# Mutating a nanobody against a GyrI-like protein

A helix-borne tryptophan, one turn from a tyrosine, is the landmark of this site on a GyrI-like domain-containing protein from Bacilli. Other helices, strands and loops complete the surface. The binder is a 122-residue nanobody. Every structure and binding effect described here is computed, not measured.

Target sequence (possibly one domain of the protein): MEVRIEEKDAFNIVGVTKRVPIRFEGLNAEIIELAQSITASQHDTMNCLNDLYPHQVVNASFDFDDTRFEGKGELTHMIGFITAKDNPTDELKQLHVESGTWAVFPSTGPFPQTLQDIWGMIYAEWLPESDYIVTAGPEISFTQNNNSEIKYSEIWLPVKKK

Starting nanobody: QVQLQESGGGLVQPGGSLRLSCSASGSIRIIDAMGWYRQALGKQRELVANILSDGNTKYIDSVKGRFTISRDNAKNMVYLQMNSLKPEDTAVYFCNAIELMTGRGIIFDEYWGQGTQVTVSS

Folding the sequences together gives this model.
């Protein structure tokens, strides 16, 4: 499993949010509803906020309930763009992310199974043996839409040294 | 990559019917949501109907009772039966698919077809 430790300046994520149940299995209709709620106006605005890498939509999860690792409770899910700009409209939400240290997990493989496996290995294997702990920032992921069967993805985990 | 292929569009008289089909290739799993959007000339694209892998459906009000969405999960096919067609149904119809996997993280991607023209003659 490949990992990079990166220092990132502060940034915003601007997009749409929904409080959704935490589910390890089964259909999460609430996230599908969030994605389908994005209007053409919202989409156009978010695409103007593509000034920072990865220059595409990302998934971000934050404000996890304490029961997260039991697969219970809720989290806030966000579909949005990473930007240095402020949110220009009251149709969208902004999450400000402070400068800090990130563990970045790049992968190339079949979507979505490769990402599911990496998420499991991060918490079961990498994090316990690392010099790092997870901080309160959002957990971010994205997948590049390039080759049809094999996709490049990144998982960003906010961390600090023990 | 999921690739979507639409078929079944065309020219029809008011009151007529069309059946749209969309196939999703490039996924070995049941796609979590499939649906249809439409975009009339000079207008924003709008959701028409969607169907989830559990069979749950939603429709916009203007098509309720006239359009029926269905899917074949084993083949990742979605269908839109359009009855009692009206001139205001004239649009390009786009197939849409959403892959969603939950677990310790949330994994989401969305796919669009190229569209198929439906024209209801006045």
């Amino acid at each position: 499993m490949e990992v990079r430790i990166e220092e990132k300046d502060a940034f915003n994520i601007v997009g749409v949010t929904k409080r959704v149940p935490i589910r390890f299995e089964g259909l999460n209709a609430e996230i599908i509803e969030l994605a389908q709620s994005i209007t053409a106006s919202q989409h156009d605005t978010m695409n103007c906020l593509n000034d920072l890498y990865p220059h595409q939509v990302v998934n971000a999860s934050f404000d996890f309930d304490d029961t997260r690792f039991e697969g219970k409770g809720e989290l806030t899910h966000m579909i949005g763009f990473i930007t240095a700009k402020d949110n220009p409209t009251d149709e969208l939400k902004q999450l400000h992310v402070e400068s800090g240290t990130w563990a970045v997990f790049p992968s190339t493989g079949p979507f979505p199974q490769t990402l599911q496996d990496i998420w499991g290995m991060i918490y079961a294997e990498w994090l316990p043996e690392s010099d790092y702990i997870v901080t309160a920032g959002p957990e971010i992921s994205f997948t590049q839409n390039n080759n049809s069967e094999i996709k490049y993805s990144e998982i960003w985990l906010p961390v600090k040294k023990k | 990559q999921v690739q979507l292929q639409e078929s079944g569009g065309g020219l029809v008289q008011p009151g007529g019917s069309l059946r749209l089909s969309c196939s999703a290739s490039g996924s070995i799993r049941i796609i979590d949501a499939m649906g249809w959007y439409r975009q009339a000339l000079g207008k924003q694209r709008e959701l028409v109907a969607n169907i989830l892998s559990d069979g749950n459906t939603k429709y916009i009000d203007s098509v309720k009772g006239r359009f029926t969405i269905s899917r074949d999960n084993a083949k990742n096919m979605v269908y839109l039966q359009m009855n009692s067609l009206k001139p205001e149904d004239t649009a390009v119809y786009f197939c849409n698919a959403i892959e969603l996997m939950t677990g310790r993280g949330i994994i989401f991607d969305e796919y669009w077809g190229q569209g198929t023209q439906v024209t209801v003659s006045s």

Residues are numbered sequentially along each chain, not by an antibody scheme. Most of the starting contacts come from the nanobody's third binding loop, CDR3. Each mutant is made from the running best and compared with it.

## I106->L

In CDR3, I106 rests against the target's I31, L75 and H77. What happens when it becomes its isomer, leucine?

Predicted binding is much weaker, and the starting design remains the running best. The mutant cannot be placed on the target with confidence, so its contacts offer no explanation. Leucine branches farther from the backbone than isoleucine, but whether that matters here is uncertain.

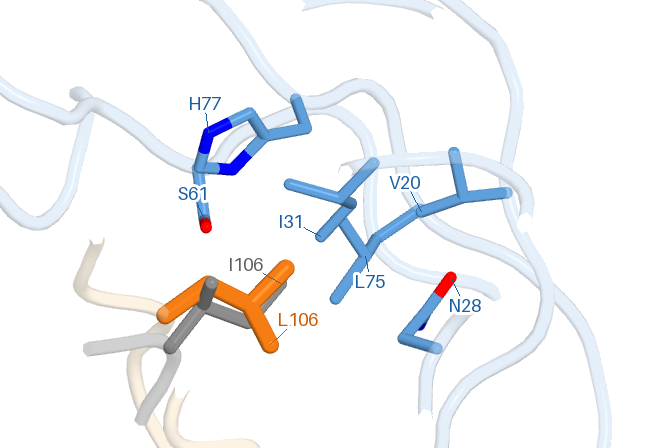
I106->L near the target's I31, L75 and H77, with the old side chain gray, the new one orange and target residues blue. Each close-up shows one of several predicted models, with close polar atoms joined by dashes; a bond that most other predictions lack is treated as absent in the text.

## R104->Y

R104, also in CDR3, lies against the target's aromatic F24, W119 and Y123, and its backbone hydrogen-bonds to R68. How does tyrosine compare?

The modelled interface improves greatly, and this mutant becomes the running best. Y104 keeps those contacts and adds the target's F69 and G120. An uncharged, less flexible residue probably suits this aromatic cluster better than a long, positively charged one.

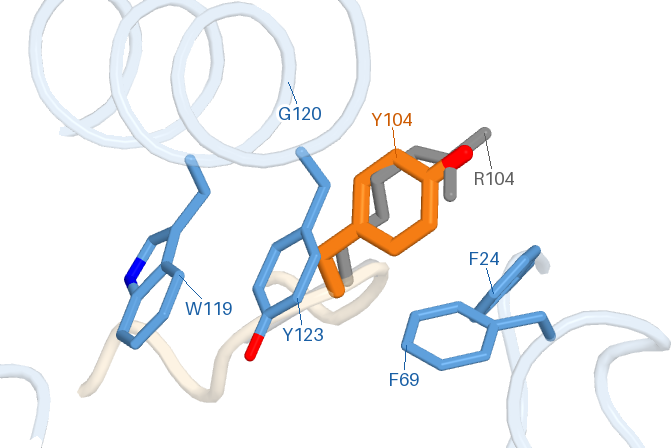
R104->Y among the target's F24, F69, W119, G120 and Y123.

## F108->L

The ring of F108 in CDR3 touches the target's helical A35. What does a smaller hydrophobic side chain do?

The mutation is expected to enhance affinity and is carried forward. L108 still meets A35, while the binder's I106 picks up a contact with the target's L75 and the binder's E99 loses one with F111. Leucine may let the loop settle more comfortably, though these small shifts do not clearly explain the gain.

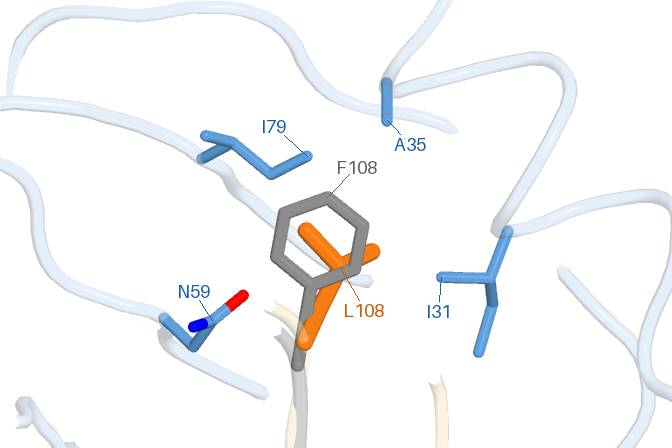
F108->L beside the target's I31, A35, N59 and I79.

## I107->D and D109->L

In CDR3, I107 contacts the target's F111, L115, Q116 and W119, while D109 leans on F111. What follows from making position 107 acidic and position 109 hydrophobic?

Predicted binding is stronger, and both mutations join the running best. D107 hydrogen-bonds to the target's strand residues N59, S141 and T143 while still touching F111 and L115. L109 spreads across F111, T143, N145 and K151. Elsewhere, the binder's L47, E99 and M101 gain contacts, and its Q1 and T102 lose hydrogen bonds.

Polar strand residues plausibly satisfy the carboxylate, and leucine is a natural partner for the F111 ring. Since the mutations arrive together, neither can take the credit alone.

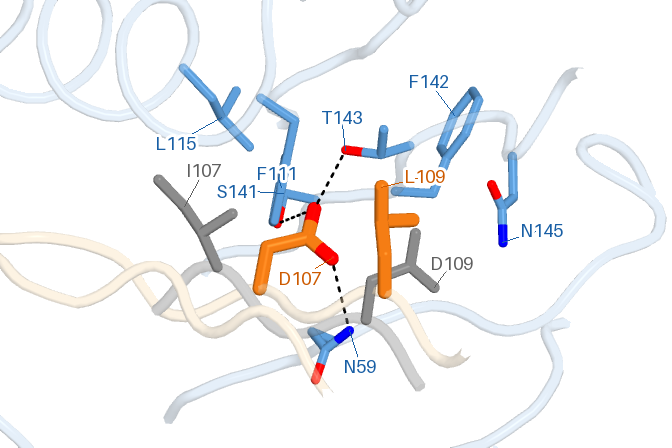
I107->D and D109->L with the target's N59, F111, L115, S141, T143 and N145.

## D107->R

The binder's D107 now bonds to the target's N59, S141 and T143 and touches F111 and L115. How does arginine fare in its place?

The predicted effect is strongly negative, so aspartate stays. R107 touches all of these residues and F142 as well, but hydrogen-bonds only to T143. The backbone bond from the binder's I106 to the target's S141 disappears, as do contacts made by the binder's L47 and L109. A long hydrogen-bond donor probably cannot stand in for a compact acceptor here, and may displace its neighbors.

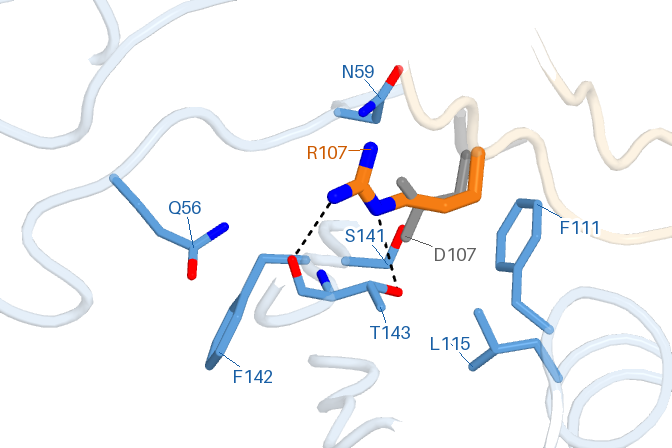
D107->R near the target's N59, F111, S141, F142 and T143.

## I28->D

I28 sits in the binder's first loop, CDR1, and has no lasting contact with the target. Does a negative charge there matter?

The mutation is predicted to be neutral and is not kept. D28 also stays clear of the target, which probably explains the indifference. The only addition is a contact between the binder's L108 and the target's A35.

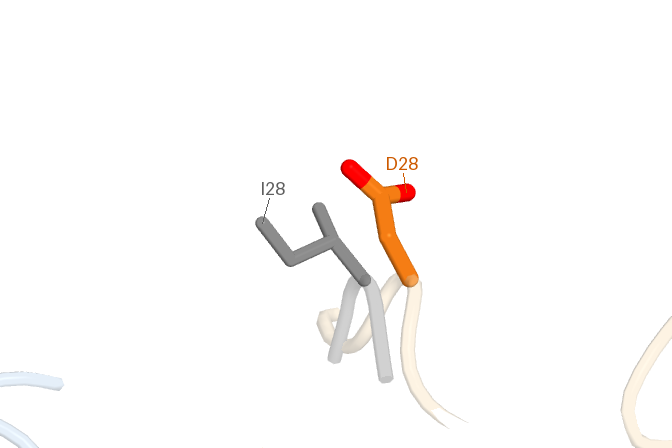
I28->D, with no target residue close enough to be drawn.

## T102->F

T102 in CDR3 engages the target through a backbone hydrogen bond to Q116. What is the effect of a large aromatic side chain?

Predicted binding is essentially unchanged, and threonine remains. F102 keeps the backbone bond and lies along the target's loop from R23 to N28. Covering this largely polar loop with a nonpolar ring may cost about as much in displaced water as it returns in packing.

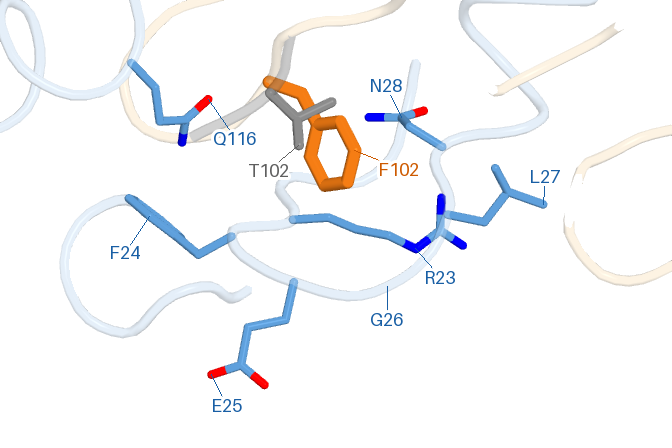
T102->F alongside the target's R23 to N28 loop and Q116.

## I106->F

The binder's I106 touches the target's I31, L75 and H77, and its backbone bonds to S141. What does phenylalanine do here?

The modelled interface neither improves nor deteriorates, so the running best stands. F106 preserves these interactions and reaches N28, while the binder's T102 gains contacts with the target's R23, F24 and E25. There appears to be room for a ring. Neither size nor branching therefore readily explains the leucine result, which comes from an earlier version of CDR3.

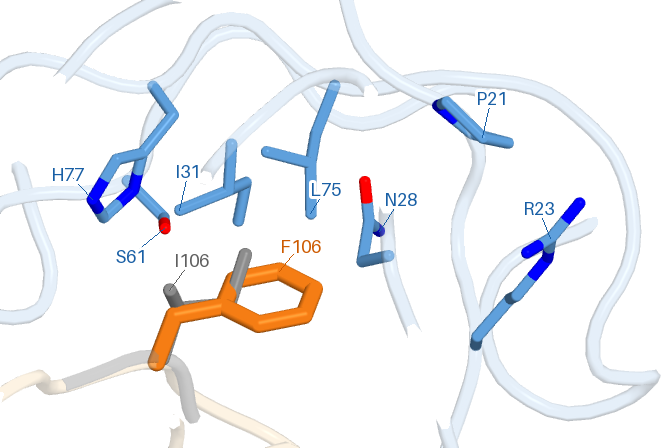
I106->F beside the target's N28, I31, L75 and H77.

## A33->W

The small A33 of CDR1 sits against I32 on a target helix. What happens when tryptophan takes its place?

The mutation is expected to reduce affinity sharply and is dropped. W33 touches I32 and Q36 and hydrogen-bonds to Q36. However, the binder's N50 loses its own bond to Q36, L47 loses its contact with that residue, and Q44 parts from the target's A40. The bulky indole probably wedges the body of the nanobody away from the helix.

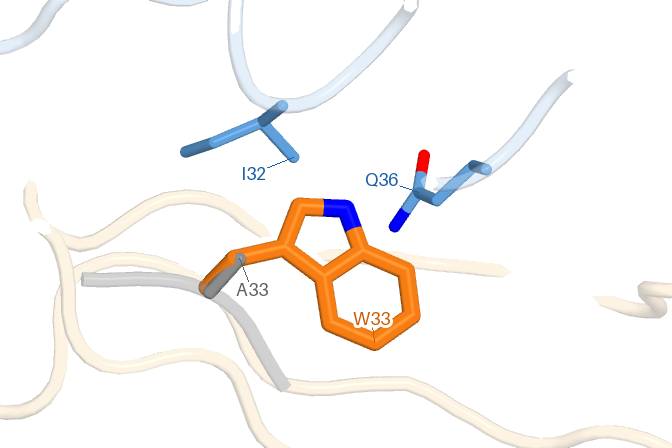
A33->W facing the target's I32 and Q36.

## L100->R and L108->R

In CDR3, L100 lies on the target's N28, I31 and I32, whereas L108 now only grazes I31, A35, N59, I79 and F111. What results from putting arginine at both positions?

The pair is predicted to be deleterious, and both leucines stay. R100 hydrogen-bonds to the backbone of the target's G26 but gives up I32, and R108 lies against A35 and I79. The binder's Q1 and T102 gain contacts, while its M101 loses the target's F111 and P112. Placing charges on largely nonpolar surface is a likely cost, but the blame cannot be divided between the mutations.

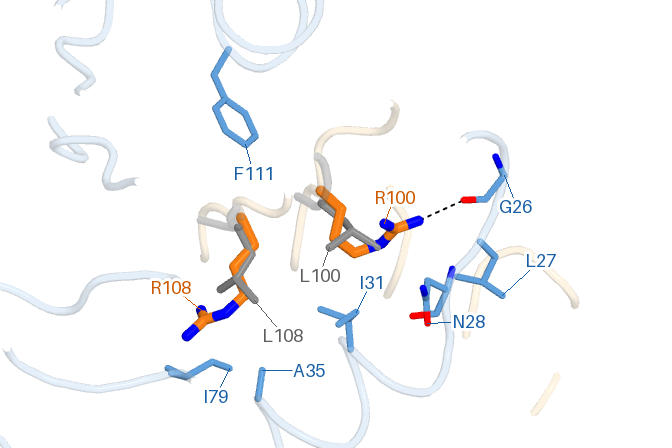
L100->R and L108->R near the target's G26, N28, I31, A35 and I79.

## G103->D

G103 in CDR3 only brushes the target's R23 and F24. How does the design respond to aspartate?

The predicted effect is negligible, and glycine is retained. D103 forms a backbone-to-backbone hydrogen bond with F24 and touches Q116 and W119. The binder's L100 and T102 gain contacts with the target's nearby loop, while its Y104 loses G120. The position seems to have room for a side chain without depending on one.

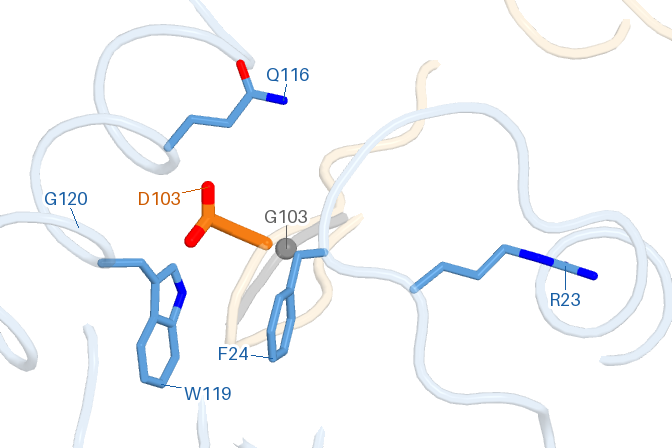
G103->D among the target's R23, F24, Q116 and W119.

## G103->A

The same CDR3 glycine, just within reach of the target's R23 and F24, now becomes alanine. What does a lone methyl group change?

Again, predicted binding holds level and the running best is unchanged. A103 gains the same contacts as aspartate, suggesting that they do not depend on charge. Losing the backbone bond between the binder's I106 and the target's S141 may offset them.

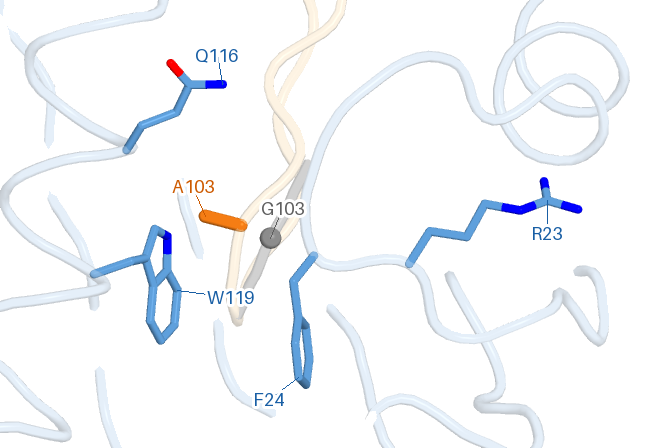
G103->A with the target's R23, F24, Q116 and W119.

## Y104->P

The binder's Y104 contacts the target's F24, F69, W119, G120 and Y123, with a backbone bond to R68. What happens when proline replaces it?

This mutation is predicted to be neutral, and tyrosine stays. P104 keeps only W119, Y123 and the R68 bond, while the binder's G103 gains a backbone bond to F24. Proline's rigidity may compensate for the lost packing. Alternatively, the large predicted gain from R104->Y may owe more to removing arginine than to adding an aromatic ring.

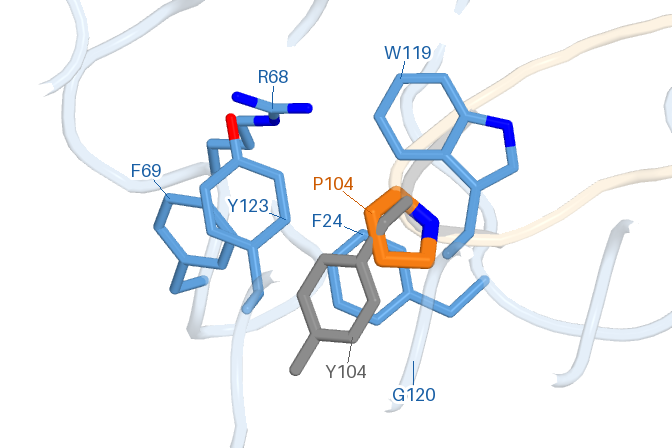
Y104->P amid the target's F24, R68, F69, W119 and Y123.

## M101->Y

M101 in CDR3 stretches across the target's F111, P112, L115, Q116 and W119. How does tyrosine compare with this flexible side chain?

Expected affinity stays about the same, so methionine is kept. Y101 covers the same residues, suggesting that either large side chain can serve this patch. The binder's D107 packs against the target's S141, but its T102 and I106 lose their backbone bonds to Q116 and S141, respectively.

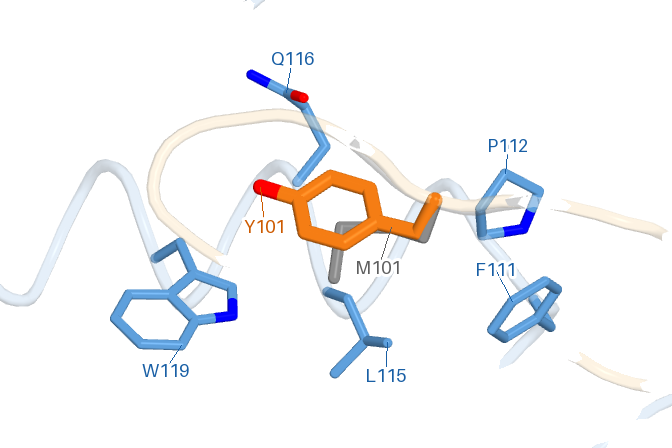
M101->Y against the target's F111, P112, L115, Q116 and W119.

## Y104->W

In CDR3, Y104 still occupies the target's cluster of F24, F69, W119 and Y123, beside G120. What does a larger ring system do?

The modelled interface is comparable, and the running best keeps its tyrosine. W104 retains the aromatic partners and the backbone bond to R68, losing only G120. With tyrosine, proline and tryptophan predicted to perform alike, an uncharged residue that meets W119 and Y123 seems to matter more than size.

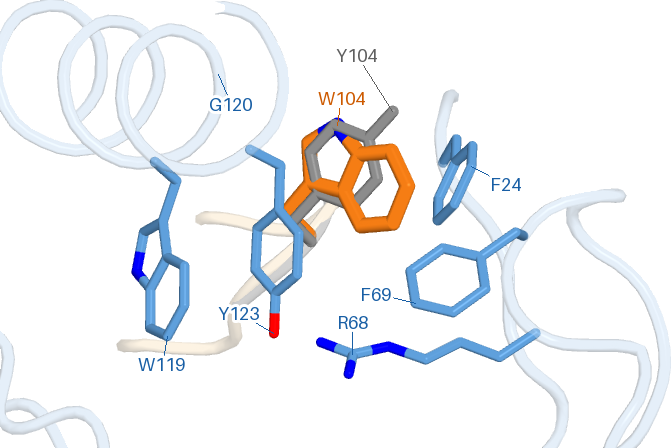
Y104->W with the target's F24, R68, F69, W119 and Y123.

## T102->V

The binder's T102 bonds through its backbone to the target's Q116. Valine has nearly the same shape but a methyl in place of the hydroxyl. Does the difference register?

Predicted binding shows no clear change, and the mutation is set aside. V102 keeps the Q116 bond and touches the target's E25. As with phenylalanine, the result suggests that this position contributes mainly through its backbone.

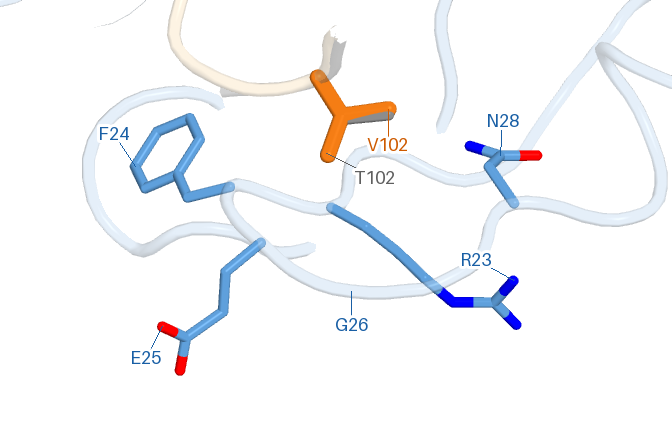
T102->V near the target's R23, F24, E25, G26 and N28.

## The overall best

The best design carries R104->Y, I107->D, F108->L and D109->L, all in CDR3. Its predicted binding is much stronger than that of the starting nanobody, and its interface is modelled with confidence.

Its sequence: QVQLQESGGGLVQPGGSLRLSCSASGSIRIIDAMGWYRQALGKQRELVANILSDGNTKYIDSVKGRFTISRDNAKNMVYLQMNSLKPEDTAVYFCNAIELMTGYGIDLLEYWGQGTQVTVSS

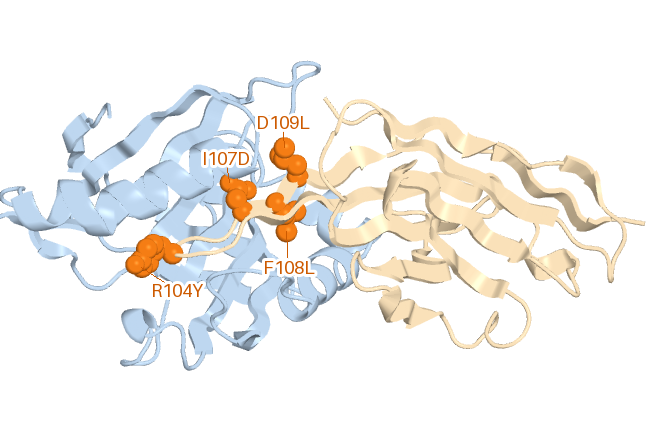
The whole complex, with the target pale blue, the binder pale orange and the side chains that differ from the start as orange spheres.

## What the predictions favor against this target

CDR3 carries most of the modelled interface. At binder position 104, the predictions favor an uncharged ring against the target's W119 and Y123, with tyrosine, tryptophan and proline all serving. They favor aspartate at 107, bonding to the target's N59, S141 and T143, together with leucine at 109 beside F111. Leucine is preferred to phenylalanine at 108.

Binder position 101 takes methionine or tyrosine over the target's F111 to W119 patch, and 106 takes isoleucine or phenylalanine against I31, L75 and H77. Alanine at 33 leaves room for the binder's Q44, L47 and N50 to meet the helix bearing Q36 and A40. Positions 28, 102 and 103 tolerate the changes tried, without predicted benefit.

The predictions argue against arginine at 104, at 107, or at 100 and 108 together, and against tryptophan at 33. Leucine at 106 is also disfavored, although that mutant's structure is uncertain. Throughout, suitable chemistry and undisturbed neighbors are a better guide to predicted affinity than added contacts alone.